# Mutating an antibody Fv against Cardamine receptor-like protein 32

The starting design is an antibody Fv aimed at receptor-like protein 32 from Cardamine amara subsp. amara, possibly just one domain of it. All structures and binding outcomes here are computed, not measured.

Target: MSSLSKLEFFYAQDNSFTGTFPSSLLTIPSLTYINLAGNQLNGTLEFGNISSSSKLESLALGNNNFIGPIPKSISKLVNLETLDLSHCNTQGSVDFSIFSHLKLLKYLQLSHLSTTTTFELNGILSCFKSLYKLDLSGNHV

Starting Fv: VH: QVQLQESGPGLVAPSQSLSITCTVSGFSLTGYSLNWVRQPPGKGLEWLGMILGDGVTNYNSALKSRLSISKDNSKSQVFLKMNSLHTDDTARYYCARRYGRAFDYWGQGTTLTVSS VL: DIVLTQSPASLSASVGETVTITCRASGNIENVLAWYQQKQGKSPQLLVYYTDELADGVPSRFSGSGSGTQYSLKINSLQPDDFGSYYCQHASLFSQTFGGGTKLEIK

Folding the sequences together gives this model.
């Protein structure tokens, strides 16, 4: 990881990568952009040990094969401004309050999280005051 | 060594278009966002827009209709185009590299004068 | 969009003095604030980013502080080379904004 201490961008979208989310990326303090959207990543989304000095601004993980809950540790990514978890099969309700800790978050893409989970719109909107865009399309709202 | 250098036309008439090139060395344009900032004589700094490592652009909303930013990663060049120039577009134009949510390296700037 | 209000607009001080420049944000910016020095006729130079992290090569007599909406740049023991203009800046993926500037002049 020390050889990657200056890495700011990790772009690998629209490939055929398999396996679980490479949580070691979140240990790199300089990393500001991760795009792994449009791959075949699978399993439960787990962030591992997030660097306490993380500068991550954008995390795009949409259009993969992740299942299960969105990890609460996402609240540690305090500089996050854009988040794409579209087509992440949460297999149940989503605790939207975990996103309220992300004070800089402006764009949140949560489309197609589940075909069976009904989301309470008023409760969701109370969690967000500074978003430019919230995409909940393809869910039961 | 990280270096940025702007080049542009210097003097342009009103209603014409501006084209400025930022040539960079010491880093890859796919690894950093590049930003354009201008400074009218005796005034403060005004952000114009940026291009991210993947080519996504964002612009100052007040100027968006007149701005276009593009780049050529293989030539290490970023381009600023501004249409429909006014005399109050007279300024020094900078390109800057973004790191740590700040601009850690700046070009020397190039002066544009819009005069009839 | 975030608006940054910088104060004072100008400041006169003597070599050896300690000065403080402030920057107020229109909303909570979560310590995402940078400071720049611009000497006359030169490009801006980064001094501080993320509120209190010194850029490489910046003397330790410069320090940043703040949280929420209130931020400061402190310059201890002013040197002749410190006179010039100072700008604060907040950056997002969507826009960047600068304060109006503070001109620091020799008394």
């Amino acid at each position: 990881m020390s050889s990657l201490s200056k890495l700011e961008f990790f772009y690998a979208q629209d490939n055929s990568f398999t396996g679980t989310f490479p949580s070691s990326l979140l240990t790199i303090p300089s990393l500001t952009y991760i795009n792994l959207a449009g791959n075949q990543l699978n399993g439960t989304l787990e962030f591992g040990n997030i660097s306490s000095s993380s500068k991550l601004e954008s995390l795009a993980l949409g259009n993969n094969n992740f299942i299960g809950p969105i990890p609460k540790s996402i609240s540690k990514l305090v500089n996050l401004e854009t988040l794409d978890l579209s087509h992440c099969n949460t297999q149940g309700s989503v605790d939207f309050s975990i996103f309220s800790h992300l004070k800089l978050l402006k764009y949140l893409q949560l489309s197609h999280l589940s075909t069976t989970t009904t989301f309470e719109l008023n409760g969701i909107l109370s969690c967000f005051k500074s978003l430019y865009k919230l995409d909940l399309s393809g869910n039961h709202v | 060594q990280v270096q940025l250098q702007e080049s542009g036309p210097g003097l342009v008439a009103p209603s014409q278009s501006l084209s400025i090139t930022c040539t960079v060395s010491g880093f890859s344009l796919t690894g950093y966002s590049l930003n354009w900032v201008r400074q009218p004589p005796g005034k403060g700094l005004e952000w114009l827009g940026m291009i991210l490592g993947d080519g996504v652009t964002n612009y100052n909303s007040a100027l968006k209709s007149r701005l276009s930013i593009s780049k050529d990663n293989s030539k290490s060049q970023v381009f600023l185009k501004m249409n429909s120039l006014h005399t109050d577009d007279t300024a020094r134009y900078y390109c800057a590299r973004r790191y740590g949510r700040a601009f850690d390296y700046w070009g020397q700037g190039t002066t544009l004068t819009v005069s009839s | 969009d975030i608006v940054l209000t910088q104060s004072p607009a100008s400041l006169s001080a003597s070599v050896g003095e300690t000065v403080t420049i402030t920057c107020r944000a229109s909303g909570n910016i979560e310590n995402v604030l940078a400071w720049y020095q611009q000497k006359q006729g030169k490009s801006p130079q980064l001094l501080v980013y993320y509120t209190d992290e010194l850029a490489d090569g910046v003397p330790s007599r410069f320090s940043g502080s703040g949280s929420g909406t209130q931020y400061s740049l402190k310059i201890n023991s002013l040197q002749p080379d410190d006179f010039g203009s100072y700008y604060c800046q907040h950056a997002s993926l969507f826009s960047q904004t600068f304060g109006g500037g503070t001109k620091l002049e020799i008394k």

Numbering is sequential along each chain. Fv residues are marked heavy or light, and unmarked residues belong to the target.

The heavy chain sits on the target's E8, Y11 and Y33. Its CDR-H3 reaches an acidic patch, where heavy R98 forms a salt bridge with E57 and heavy R101 pairs with both E57 and E81. Light L93 lies across Y33, E57 and E81, while other light residues meet K55, K103, L104 and K106.

Each mutant is built on, and compared with, the best design so far: the incumbent.

## 1. Heavy G53D + light V32S + light Y50W

Heavy G53 grazes F9 and Y11, light V32 grazes N79 and L104, and light Y50 rests against K55. By the model, this mutant is far less likely to bind, so the starting design stays.

No reliable pose emerges. Aspartate may sit poorly beside aromatic rings, or tryptophan may be too large, but the effects can't be separated.

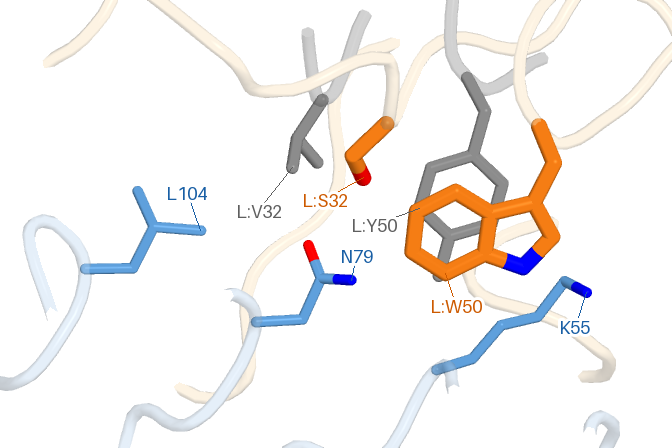
Light Y50W and V32S near K55, N79 and L104, with old side chains gray, new ones orange and target residues blue. Here and below, any dashes link polar atoms that lie close in one sampled model; only those that persist from model to model count as bonds in the text.

## 2. Heavy R101Q

Besides its salt bridges to E57 and E81, heavy R101 hydrogen-bonds to the N79 backbone. The model finds the glutamine version more likely to bind, and it becomes the incumbent.

Heavy Q101 packs against K55 and E57 and hydrogen-bonds to E57, N79 and the K55 backbone. Light Y50 gains a hydrogen bond to N79, and light S92 gains one to E81. A shorter, neutral group that both donates and accepts hydrogen bonds probably suits this mix of charges better.

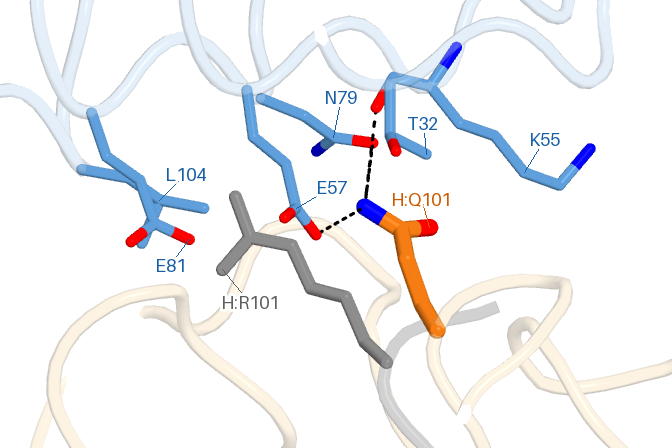
Heavy R101Q among K55, E57, N79 and E81.

## 3. Heavy G53P + heavy Y99F + light A91S

Heavy G53 only skims F9 and Y11. Heavy Y99 lies against K6 and E8 and hydrogen-bonds to the K6 backbone, while light A91 just reaches E81. Together these mutations make binding more likely in the model, and all three are carried forward.

Heavy P53 now packs against F9 and Y11, heavy F99 covers K6, E8 and S30, and light S91 brushes E57 and E81. The salt bridge from light E53 to K55 goes, as does light S92's hydrogen bond. Better nonpolar packing may outweigh those losses, though no single mutation can take the credit.

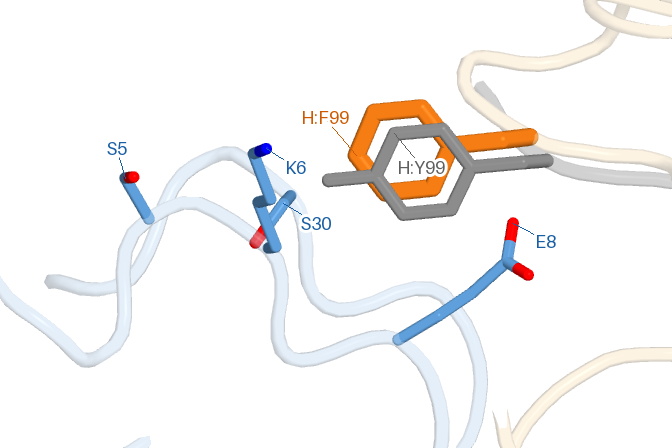
Heavy Y99F beside K6, E8 and S30.

## 4. Heavy P53I

Heavy P53, in CDR-H2, sits against the strand residues F9 and Y11. Isoleucine leaves the Fv less likely to bind, by the model, so proline stays.

Heavy I53 reaches only F9. Heavy D54 loses Y11 and heavy F99 loses K6 and S30, although light E53 regains K55. Proline's compact, rigid ring probably seats the loop in a way that hydrophobicity alone cannot.

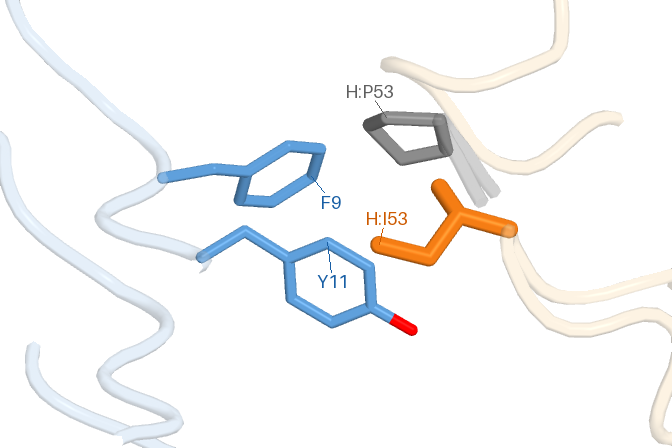
Heavy P53I against F9 and Y11.

## 5. Heavy Y32F + heavy R98N + light L93F

Heavy Y32 skirts K6, E8 and F9, and heavy R98 pairs with E57. Light L93 packs against Y33, E57, S58 and E81, with a backbone hydrogen bond to E81. Predicted binding becomes far less likely, and the incumbent holds.

The model can't place this Fv with confidence. Asparagine cannot form the salt bridge, and phenylalanine may crowd leucine's site, so there is more than one suspect.

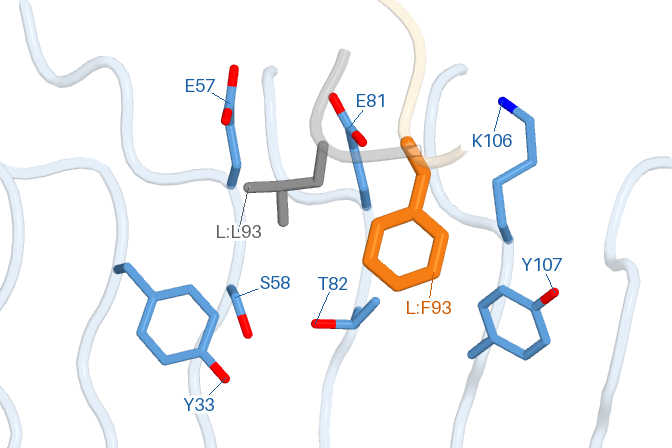
Light L93F overlaid on the incumbent's pose near Y33, E57, S58 and E81.

## 6. Heavy R98H + light Y50R + light S91F

Heavy R98 bridges to E57, light Y50 packs against K55 and N79 and hydrogen-bonds to the latter, and light S91 brushes E57 and E81. The model rates this combination far less likely to bind, and it is dropped.

There is no dependable pose. Histidine is short and mostly neutral, arginine brings positive charge toward K55, and phenylalanine needs much more room than serine. Any of these could matter.

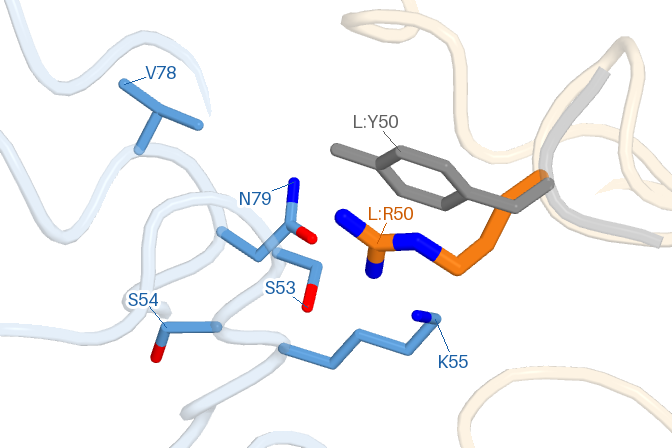
Light Y50R overlaid on the incumbent's pose near K55, V78 and N79.

## 7. Heavy R98K

This mutation keeps the positive charge with which heavy R98 meets E57. The mutant is less likely to bind, by the model, and arginine stays.

Heavy K98 still forms the salt bridge, but heavy Q101 loses its hydrogen bond to N79 and light L93 comes off Y33. Arginine's broad, flat guanidinium may hold a geometry that the neighboring contacts depend on.

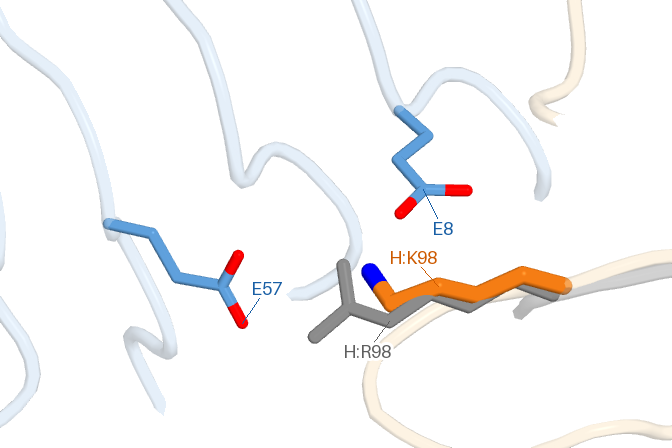
Heavy R98K with E8 and E57.

## 8. Heavy R98L

Leucine replaces the CDR-H3 arginine that pairs with E57. The modelled likelihood of binding falls sharply, leaving the incumbent in place.

No convincing complex forms. Since this mutation comes alone, it shows how much the position matters. The likely cost is a lost salt bridge and a carboxylate left facing hydrocarbon.

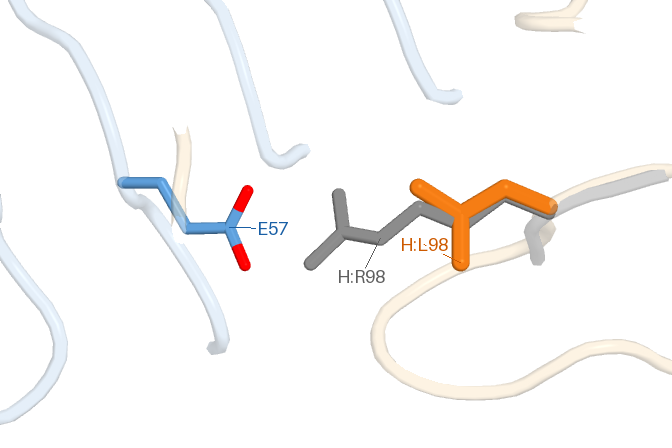
Heavy R98L overlaid on the incumbent's pose beside E57.

## 9. Heavy G31V + heavy P53Y + light L93F

Heavy G31 lightly touches E8 and F9, heavy P53 packs against F9 and Y11, and light L93 spans Y33, E57, S58 and E81. This mutant comes out far less likely to bind in the model and is set aside.

Its pose is unresolved. Every mutation adds bulk, so crowding is plausible. Light L93F also appears in mutant 5, but never alone, so its role remains uncertain.

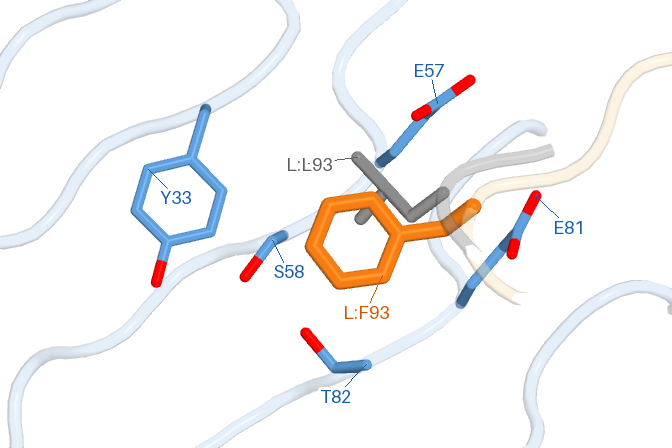
Light L93F among Y33, E57, S58, E81 and T82.

## 10. Heavy F99R

Heavy F99 covers the loop residues K6, E8 and S30. With arginine there, the model finds binding about as likely as before, and the incumbent is kept.

Heavy R99 packs only against E8, with no salt bridge. Heavy P53 loses Y11, while light E53 recovers its pairing with K55. These shifts may offset each other, and the position seems fairly tolerant.

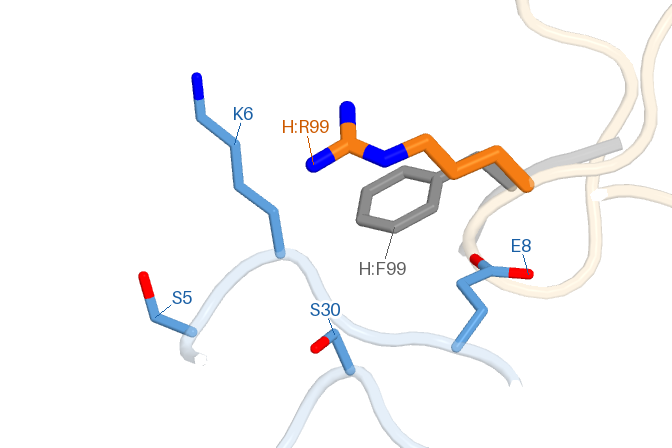
Heavy F99R near K6, E8 and S30.

## 11. Light F94K

Light F94, in CDR-L3, lies against T82, K106 and Y107. By the model, lysine makes binding far less likely, so phenylalanine remains.

No trustworthy pose results. The ring probably packs well against tyrosine and the hydrocarbon stem of K106, whereas lysine gives up that flat surface and brings like charges together.

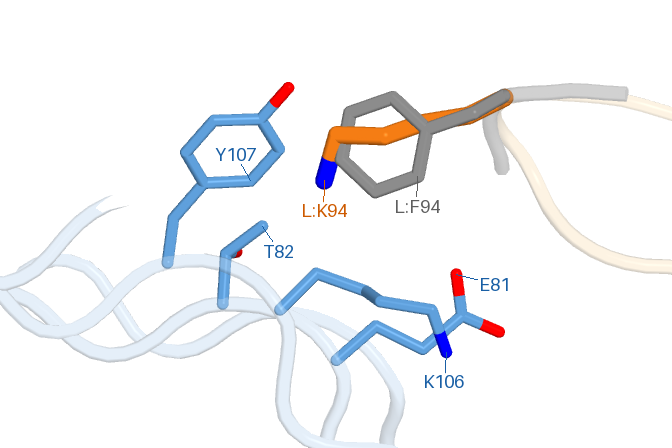
Light F94K overlaid on the incumbent's pose near T82, K106 and Y107.

## 12. Light E30V

Light E30, in CDR-L1, rests against K103 and L104, and its backbone hydrogen-bonds to N79. The valine mutant is more likely to bind, according to the model, and takes over as incumbent.

Light V30 keeps the backbone bond and packs against V78 and L104, while heavy Q101 loses its hydrogen bond to N79. The glutamate had no salt bridge to K103, so this spot is probably better treated as a small hydrophobic patch.

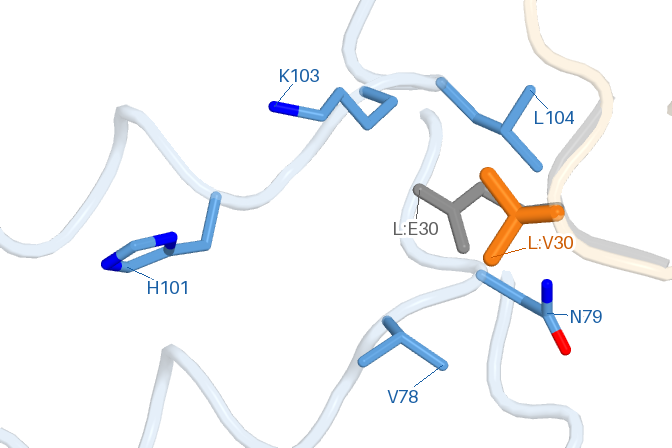
Light E30V with V78, N79, K103 and L104.

## 13. Light S92Y

Light S92 has only glancing contact with E81. The model judges the tyrosine mutant far less likely to bind, and serine is retained.

The complex has no settled pose. The serine's sparse contacts don't explain this, but there may be no room for a ring beside light L93.

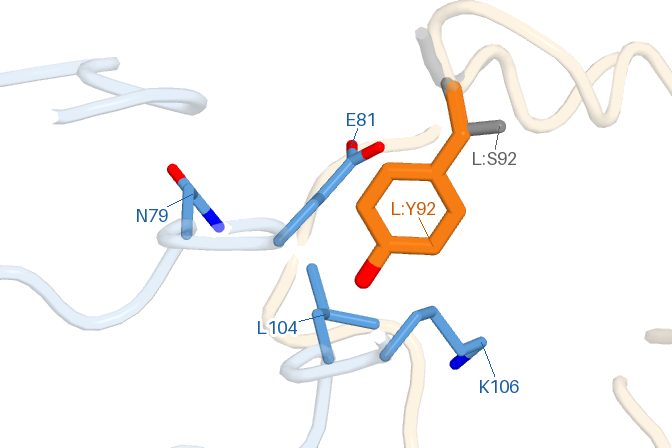
Light S92Y overlaid on the incumbent's pose near N79, E81, L104 and K106.

## 14. Heavy D54W + light S92Y + light L93K

Heavy D54 leans on Y11, light S92 grazes E81, and light L93 covers Y33, E57, S58 and E81. Binding is far less likely by the model, and none of these mutations is kept.

Again the Fv can't be placed reliably. Light S92Y does this much alone, so the mutant says little about the other two changes.

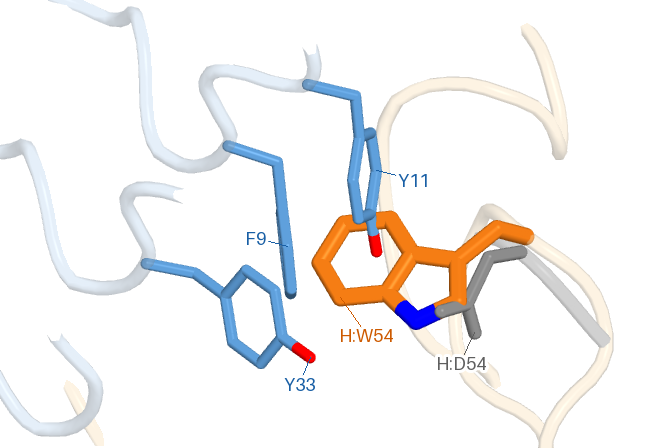
Heavy D54W overlaid on the incumbent's pose near F9, Y11 and Y33.

## 15. Heavy R98L

The mutation from mutant 8 returns, now alongside light V30, with heavy R98 still paired to E57. It is again far less likely to bind in the model, and the incumbent stands.

No credible pose appears. Hydrophobic packing at CDR-L1 apparently cannot make up for losing the arginine.

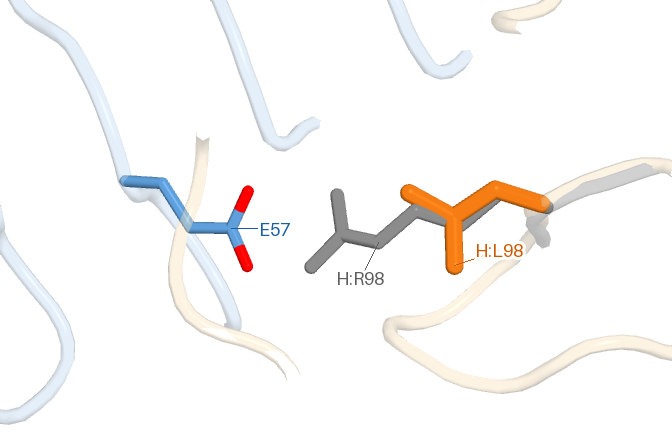
Heavy R98L overlaid on the incumbent's pose next to E57.

## 16. Light S92D

Aspartate replaces the serine that just reaches E81. The model makes this mutant far less likely to bind, so it is discarded.

Its pose is uncertain too. Repulsion from E81 may contribute, but neutral tyrosine also fares badly, so a tight space or a sensitive loop shape fits both results better.

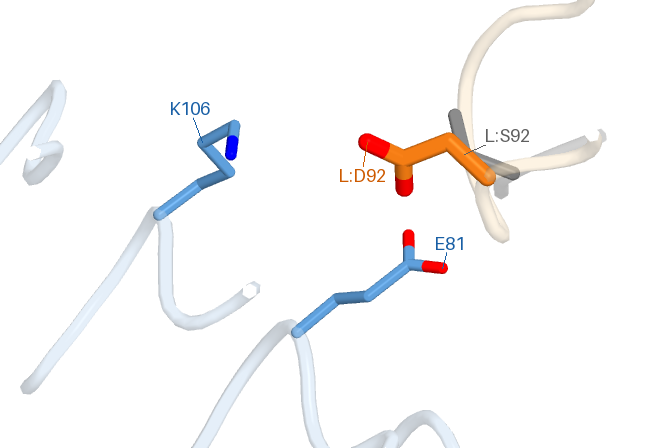
Light S92D overlaid on the incumbent's pose near E81 and K106.

## The best design and what the target favors

The best design is mutant 12, carrying heavy G53P + Y99F + R101Q and light E30V + A91S. By the model, it is far more likely to bind than the start, and its interface is predicted with confidence.

Final Fv: VH: QVQLQESGPGLVAPSQSLSITCTVSGFSLTGYSLNWVRQPPGKGLEWLGMILPDGVTNYNSALKSRLSISKDNSKSQVFLKMNSLHTDDTARYYCARRFGQAFDYWGQGTTLTVSS VL: DIVLTQSPASLSASVGETVTITCRASGNIVNVLAWYQQKQGKSPQLLVYYTDELADGVPSRFSGSGSGTQYSLKINSLQPDDFGSYYCQHSSLFSQTFGGGTKLEIK

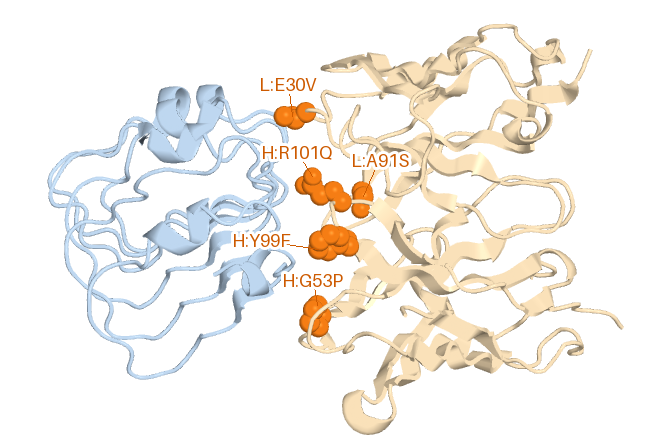
The final complex, with the target pale blue, the Fv pale orange and side chains that differ from the start as orange spheres.

Around E57, the predictions favor arginine at heavy 98 for the salt bridge and neutral glutamine at heavy 101 for hydrogen bonds to E57 and the K55 backbone. They favor nonpolar packing on either side: proline at heavy 53 against F9 and Y11, valine at light 30 against V78 and L104, and phenylalanine at light 94 against T82, K106 and Y107.

Light L93 and light Y50 also carry much of the modelled interface, though neither is mutated alone. Heavy 99 is more forgiving, with phenylalanine and arginine faring about equally.

The predictions argue against replacing heavy R98, even with lysine, against isoleucine at heavy 53, and against a positive charge at light 94. Light 92 does best as a small, neutral serine, however little of the target it touches.